A methionine on one helix of the RING-type E3 ubiquitin transferase from Oikopleura dioica lies at the heart of this site, where four nonpolar side chains of a 65-residue, three-helix minibinder meet it. Every structure described here, and every gain, loss or tie, is computed rather than measured.

Target sequence: MPNIFDQLHKEGKQLFEAKKYHQARQSFSEALLLSPDDPSMFCCGKILCSMNQANMGQALSDAEEFVGLCPNDFNAHHYLGLVHMSLDNHEDALNALATANRLKLAQDKSYAEFPSEDDDVFV

Starting binder: MDEQLKNLLKIAREIASGKLSREEREILRNFLRHMIRTIREFRGGSPDEEVKETIRSVLRKAYRQ

Backbone model:
């Protein structure tokens, strides 16, 4: 049987796909209250829920929480940059995205050399 | 196409219309790549051709200078 974190993540994604963003965000928040070993997937889910509800103040707060919990996870800085772009904060967005890019490069140096399968858009 | 995604692509186009350093172009390119992967993982499926063509347009604008 999957553990409680796998269940909450699956439930949150299903609710998100059904466009029930308030309920999806609750599922991700409940998982975070249980102190998961890897909070990243739940933080990402919360931010996307807040953005889809057009609650950008909450989205920014959720993105800042993600950076606080996972300062070396490139996703934290990627999502912070995403939120700042949505707020038309170009300088803050580029600064966050630069940090995300640096962290991703340090984690996976092959990434900088060759694109993945979806890179037909970028070649 | 989701309203938030359309807004993000509009903002990306505005950034691409300015003078960007080589590093800033790479940052924007990687942002757009990760945005496609986010769509695939969280919403399911690949972005449609309209979204892909919009991303190509942003990249052409950023690198045409």
């Amino acid at each position: 049987m999957p553990n409680i974190f796998d269940q909450l993540h699956k439930e949150g994604k299903q609710l998100f796909e059904a466009k029930k963003y308030h309920q999806a965000r609750q599922s991700f928040s409940e998982a975070l209250l249980l102190s998961p070993d890897d909070p990243s997937m739940f933080c990402c889910g919360k931010i996307l829920c807040s953005m889809n509800q057009a609650n950008m103040g909450q989205a920014l707060s959720d993105a800042e929480e993600f950076v606080g919990l996972c300062p070396n996870d490139f996703n934290a800085h990627h999502y912070l940059g995403l939120v700042h772009m949505s707020l038309d904060n170009h300088e803050d967005a580029l600064n966050a995205l630069a940090t995300a890019n640096r962290l991703k490069l340090a984690q996976d140096k092959s990434y900088a050399e060759f694109p993945s399968e979806d890179d037909d858009v970028f070649v | 196409m989701d309203e938030q995604l359309k807004n993000l692509l509009k903002i990306a186009r505005e950034i691409a219309s300015g003078k960007l350093s080589r590093e800033e172009r790479e940052i924007l390119r990687n942002f757009l790549r990760h945005m496609i992967r986010t769509i695939r993982e969280f919403r399911g499926g690949s972005p449609d051709e309209e979204v892909k063509e919009t991303i190509r347009s942003v990249l052409r604008k950023a690198y045409r200078q």

That methionine, target M85, touches binder L8 and I11, and I15 further along helix 1, as well as F31 on helix 2. Binder F42 occupies a pocket formed by target K13, F16, F28, G45 and L48, while helices 2 and 3 hold the target's acidic tail around F122. Each variant is compared with the parent sequence, the best design so far.

## Variant 1: N7->D, L8->F, R29->K, F42->W

These four substitutions are computed to be neutral together, so the parent stays. Binder F8 keeps target L82 and trades M85 and S86 for M51, while W42 fills the same pocket as F42. Binder position 7 still has no steady partner, and K29 still rests on target F122.

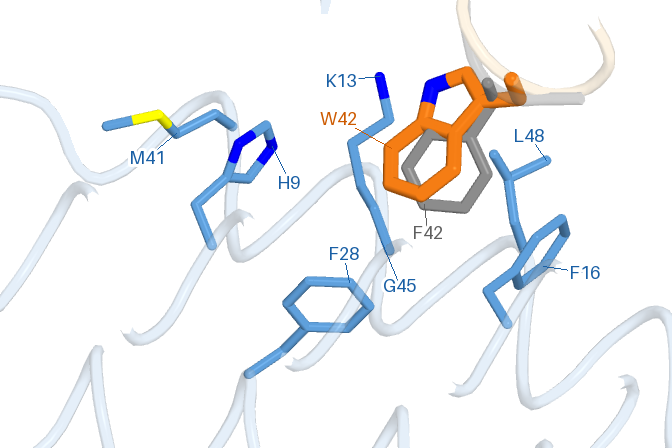
F42->W among target K13, F16, F28 and L48, with the old side chain gray, the new one orange and target residues blue. In every panel, a dashed line is a polar contact in that particular model; a bond that most other predictions lack is treated as absent in the text.

## Variant 2: L8->R

This helix 1 substitution is predicted to weaken binding. The leucine lies against target L82, M85 and S86, whereas the arginine variant cannot be placed reliably. A charge is probably hard to accommodate on this largely nonpolar patch.

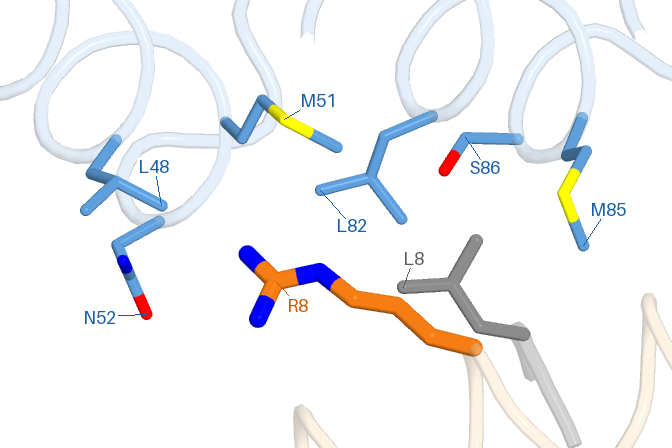
L8->R near target M51, L82, M85 and S86.

## Variant 3: N7->T

Threonine here is computed to be favorable and joins the parent sequence. Binder N7 has no steady partner, but T7 packs against target L82, M85 and S86 and hydrogen-bonds to S86. Its methyl and hydroxyl groups plausibly suit a greasy patch with a polar rim. The binder shifts, so that its L8 leaves this patch and its E3 reaches target M51, N52 and S86.

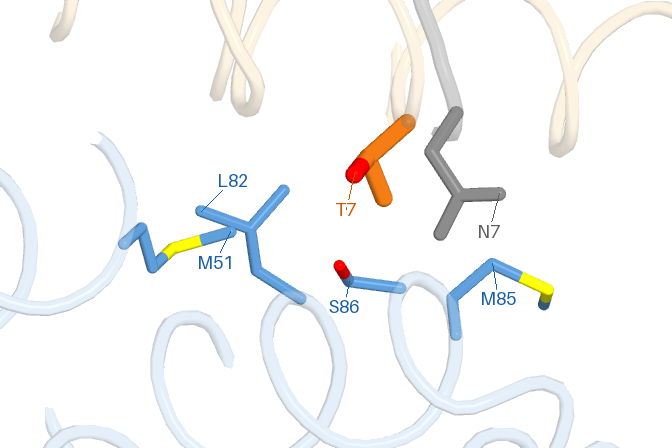
N7->T beside target L82, M85 and S86, with the old binder laid onto the new pose.

## Variant 4: E3->Q, R29->Y, H34->R, F42->I

This combination is inferior by the score. Binder I42 reaches only target C44 and L48, giving up the pocket's aromatic residues. Binder R34 loses the histidine's hydrogen bond to target N75 and brings positive charge near target K104. Binder Q3 and Y29 also lose hydrogen bonds, so no single substitution can be blamed.

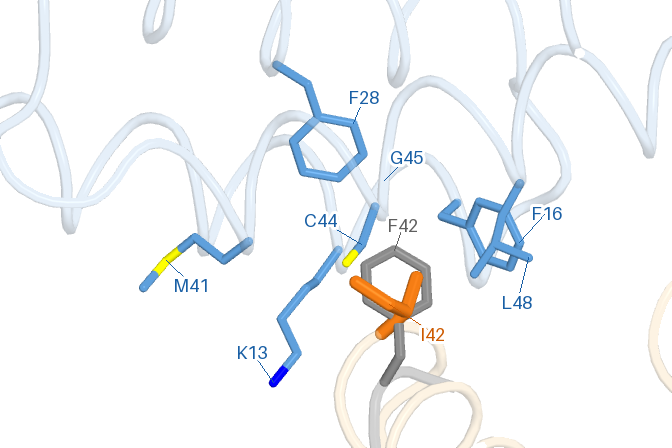
F42->I with target F16, F28, C44 and L48.

## Variant 5: Q4->L, E14->L, R29->K, R33->K

By the model, this variant is about as likely to bind as the parent, and it is set aside. Binder L4 adds packing on target M51, and binder L14 settles against target M85 and H90. The hydrogen bonds from binder Q4 and R29 disappear, perhaps offsetting that gain. Binder K33 keeps the contact with target V121.

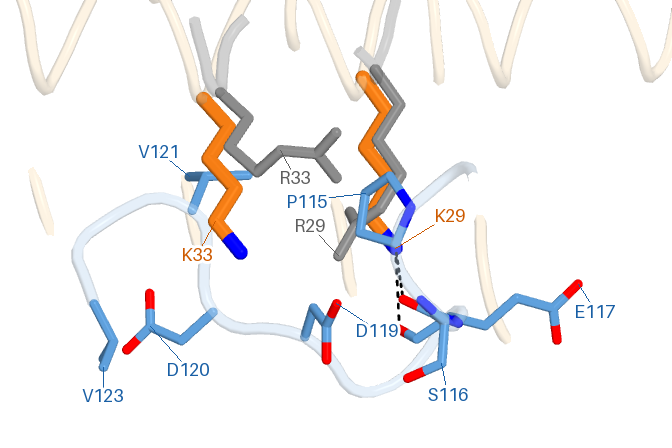
R29->K and R33->K near target S116, D119 and V121.

## Variant 6: R33->Y

Tyrosine at this helix 2 position leaves predicted binding about the same and is not kept. It retains the arginine's contact with target V121 and adds P115. Nearby hydrogen bonds to the tail come and go, suggesting an adaptable segment.

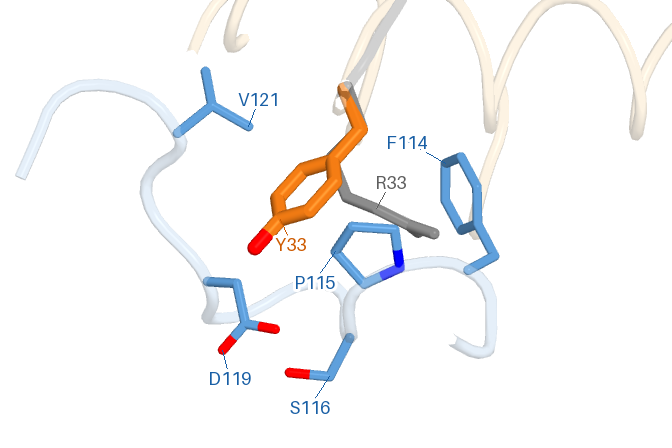
R33->Y beside target F114, P115 and V121.

## Variant 7: K10->E

This charge reversal on helix 1 is computed to be strongly unfavorable. Binder K10 forms a salt bridge with target D88 and a hydrogen bond to the backbone of target S86. With glutamate, no dependable binding mode emerges, probably because it can replace neither interaction and repels the aspartate.

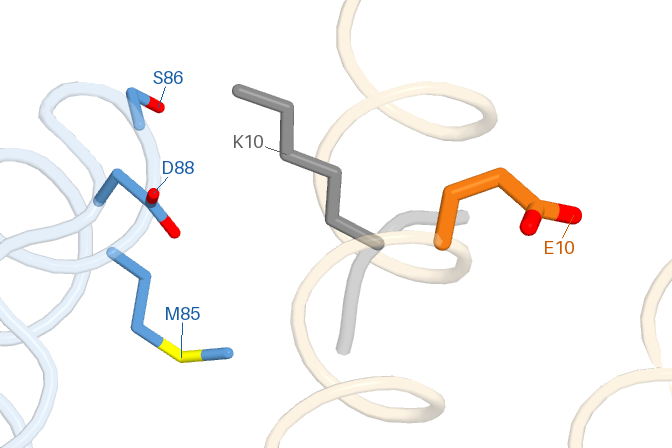
K10->E near target M85, S86 and D88.

## Variant 8: I11->T

The threonine variant is more likely to bind, by the model, and becomes the parent sequence. Binder T11 preserves the isoleucine's packing on target M85 and adds hydrogen bonds to that residue's backbone and to target D88, which may explain the gain. The pose moves again, returning binder L8 to target L82 and detaching binder E3.

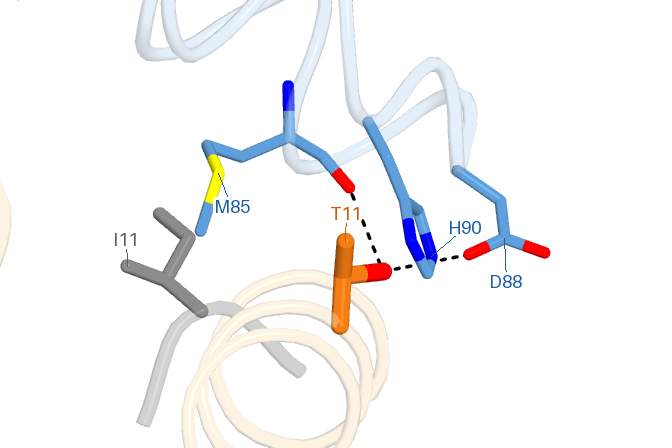
I11->T beside target M85, D88 and H90, with the old binder laid onto the new pose.

## Variant 9: L8->Q, I27->R, F31->P, F42->Q

Together these are predicted to weaken binding greatly. Four nonpolar side chains go at once, including binder I27 from target L97 and A98 and binder F42 from target F16 and L48. Proline may also distort helix 2. The variant has no trustworthy pose, and the causes cannot be separated.

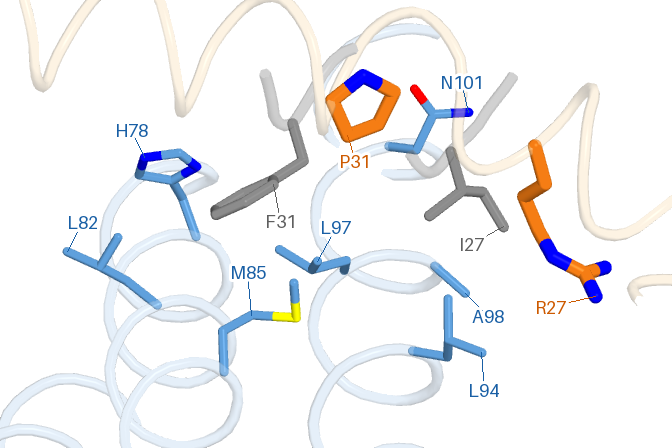
F31->P and I27->R near target H78, L82, L97 and A98, with the variant laid onto the earlier design's pose.

## Variant 10: F42->W

On its own, tryptophan ties with the parent by the score, and F42 stays. The larger ring keeps target L48 and exchanges F16 for M51, apparently an even trade of nonpolar surfaces.

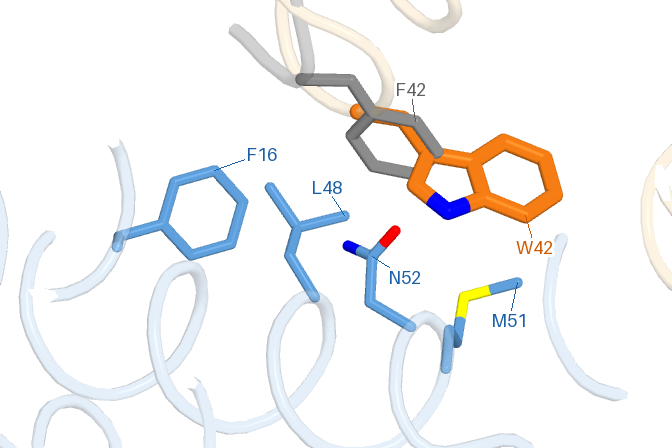
F42->W beside target F16, L48 and M51.

## Variant 11: R29->M

This helix 2 substitution is computed to be unfavorable. Neither side chain touches the target steadily in this pose, so direct contacts do not explain the result. Lysine is tolerated here in earlier combinations, hinting that positive charge helps near the acidic tail.

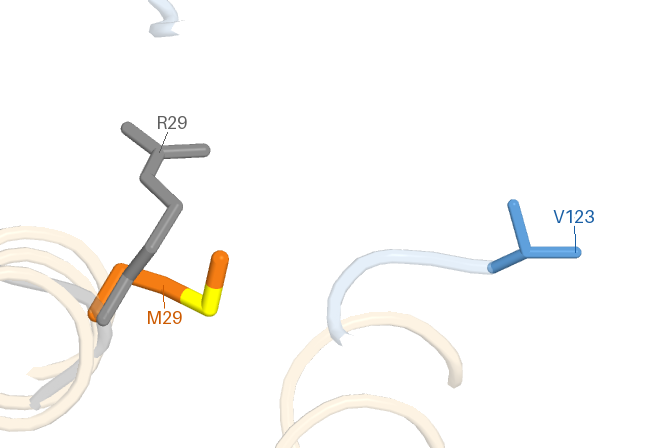
R29->M near target V123.

## Variant 12: V58->I

This helix 3 substitution is computed to be neutral and is not adopted. Neither valine nor isoleucine engages the target, so the extra carbon presumably has little to act on.

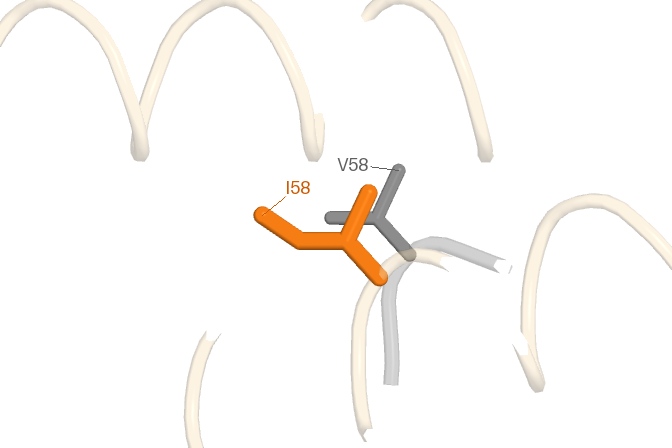
V58->I, with no target residue close enough to be drawn.

## Variant 13: I15->F, R29->M, N30->Q, I55->F

This set is far inferior by the score. Binder F15 adds target A93 to its neighbors and binder F55 stays on target F122, but the pose shifts and binder T11 loses both hydrogen bonds. Binder Q30 also lacks the asparagine's bond to target N101. R29->M is unfavorable alone, and these polar losses may compound it.

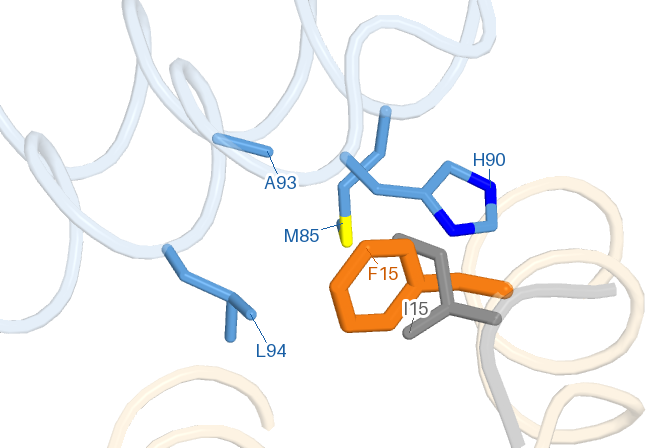
I15->F among target M85, H90, A93 and L94, with the old binder laid onto the new pose.

## Variant 14: F31->S

Serine makes little difference to predicted binding, and the parent keeps F31. The ring touches target H78, L82, M85 and L97, whereas serine retains only L97 and hydrogen-bonds to target N101. That bond and new packing elsewhere may compensate. A residue with many neighbors is not necessarily indispensable.

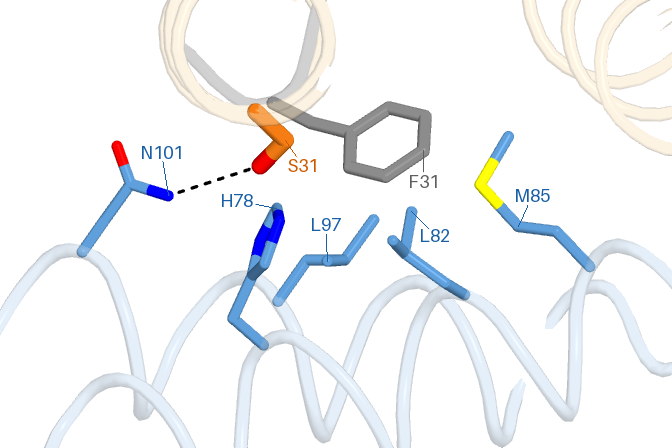
F31->S with target H78, L82, M85, L97 and N101.

## Variant 15: I27->L

The leucine variant is less likely to bind, by the model. Its side chain slides from target L97 and A98 to A98 and N101, and binder T11 loses its bond to target D88. Since the two residues are isomers, the position of the branch seems to matter.

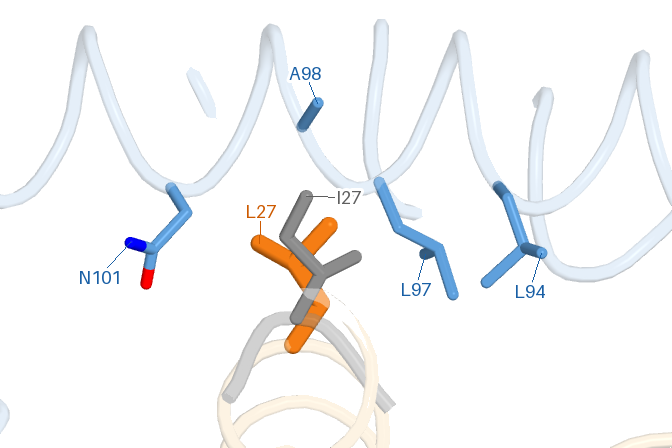
I27->L beside target L94, L97, A98 and N101.

## Variant 16: N30->T

Threonine at this helix 2 position is predicted to weaken binding. It still touches target N101 but no longer hydrogen-bonds to it, perhaps because its hydroxyl cannot reach as far as the amide.

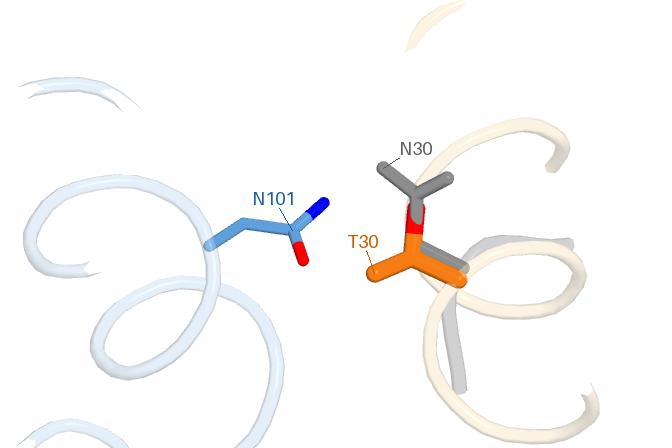
N30->T beside target N101.

## Variant 17: E3->A, E14->L, R33->K, K52->E

This combination is computed to be strongly favorable, and all four substitutions are kept. Binder A3, replacing an unengaged glutamate, nestles against target M51 and N52 and bonds to N52 through its backbone. Binder L14 exchanges a hydrogen bond to target H90 for packing and removes a negative charge near target D88. Binder K33 lacks the arginine's salt bridge to target D119, and binder position 52 has no steady contact before or after.

The pose shifts, pairing binder D2 with target K19 and binder Q4 with target L48 and N52, while binder T11 gives up its hydrogen bonds. Better seating of helix 1 and less repulsion are plausible causes, though no substitution is isolated.

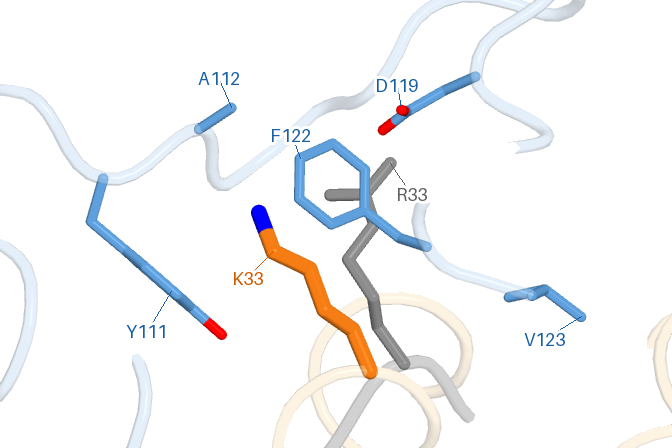
R33->K near target Y111, D119 and F122.

## The resulting design

Variant 17 is the best overall and is far superior to the start by the score, with a confidently predicted interface. It carries E3->A, N7->T, I11->T, E14->L, R33->K and K52->E.

Final binder: MDAQLKTLLKTARLIASGKLSREEREILRNFLKHMIRTIREFRGGSPDEEVEETIRSVLRKAYRQ

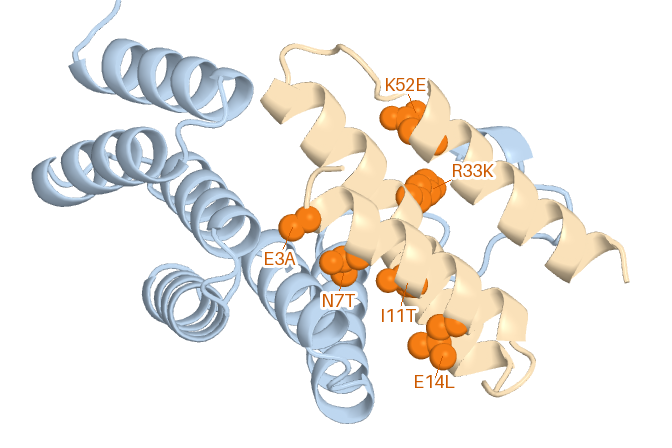
The whole final complex, with the target pale blue, the binder pale orange and side chains that differ from the start as orange spheres.

On helix 1, the predictions favor threonines at binder positions 7 and 11 against target M85, with lysine at 10 to pair with target D88. A small residue at 3 and a nonpolar one at 14 are supported only as part of a group.

On helix 2, they favor isoleucine at 27 against target L97 and A98, asparagine at 30 and a positive residue at 29. The pocket at target F16 and L48 accepts phenylalanine or tryptophan at 42, and histidine at 34 fits against target F74, N75 and H78. Positions 31 and 33 are more forgiving.

The predictions argue against arginine at 8, an acid at 10 and removing several nonpolar contacts at once. Even a conservative substitution at 27 or 30 can cost predicted binding.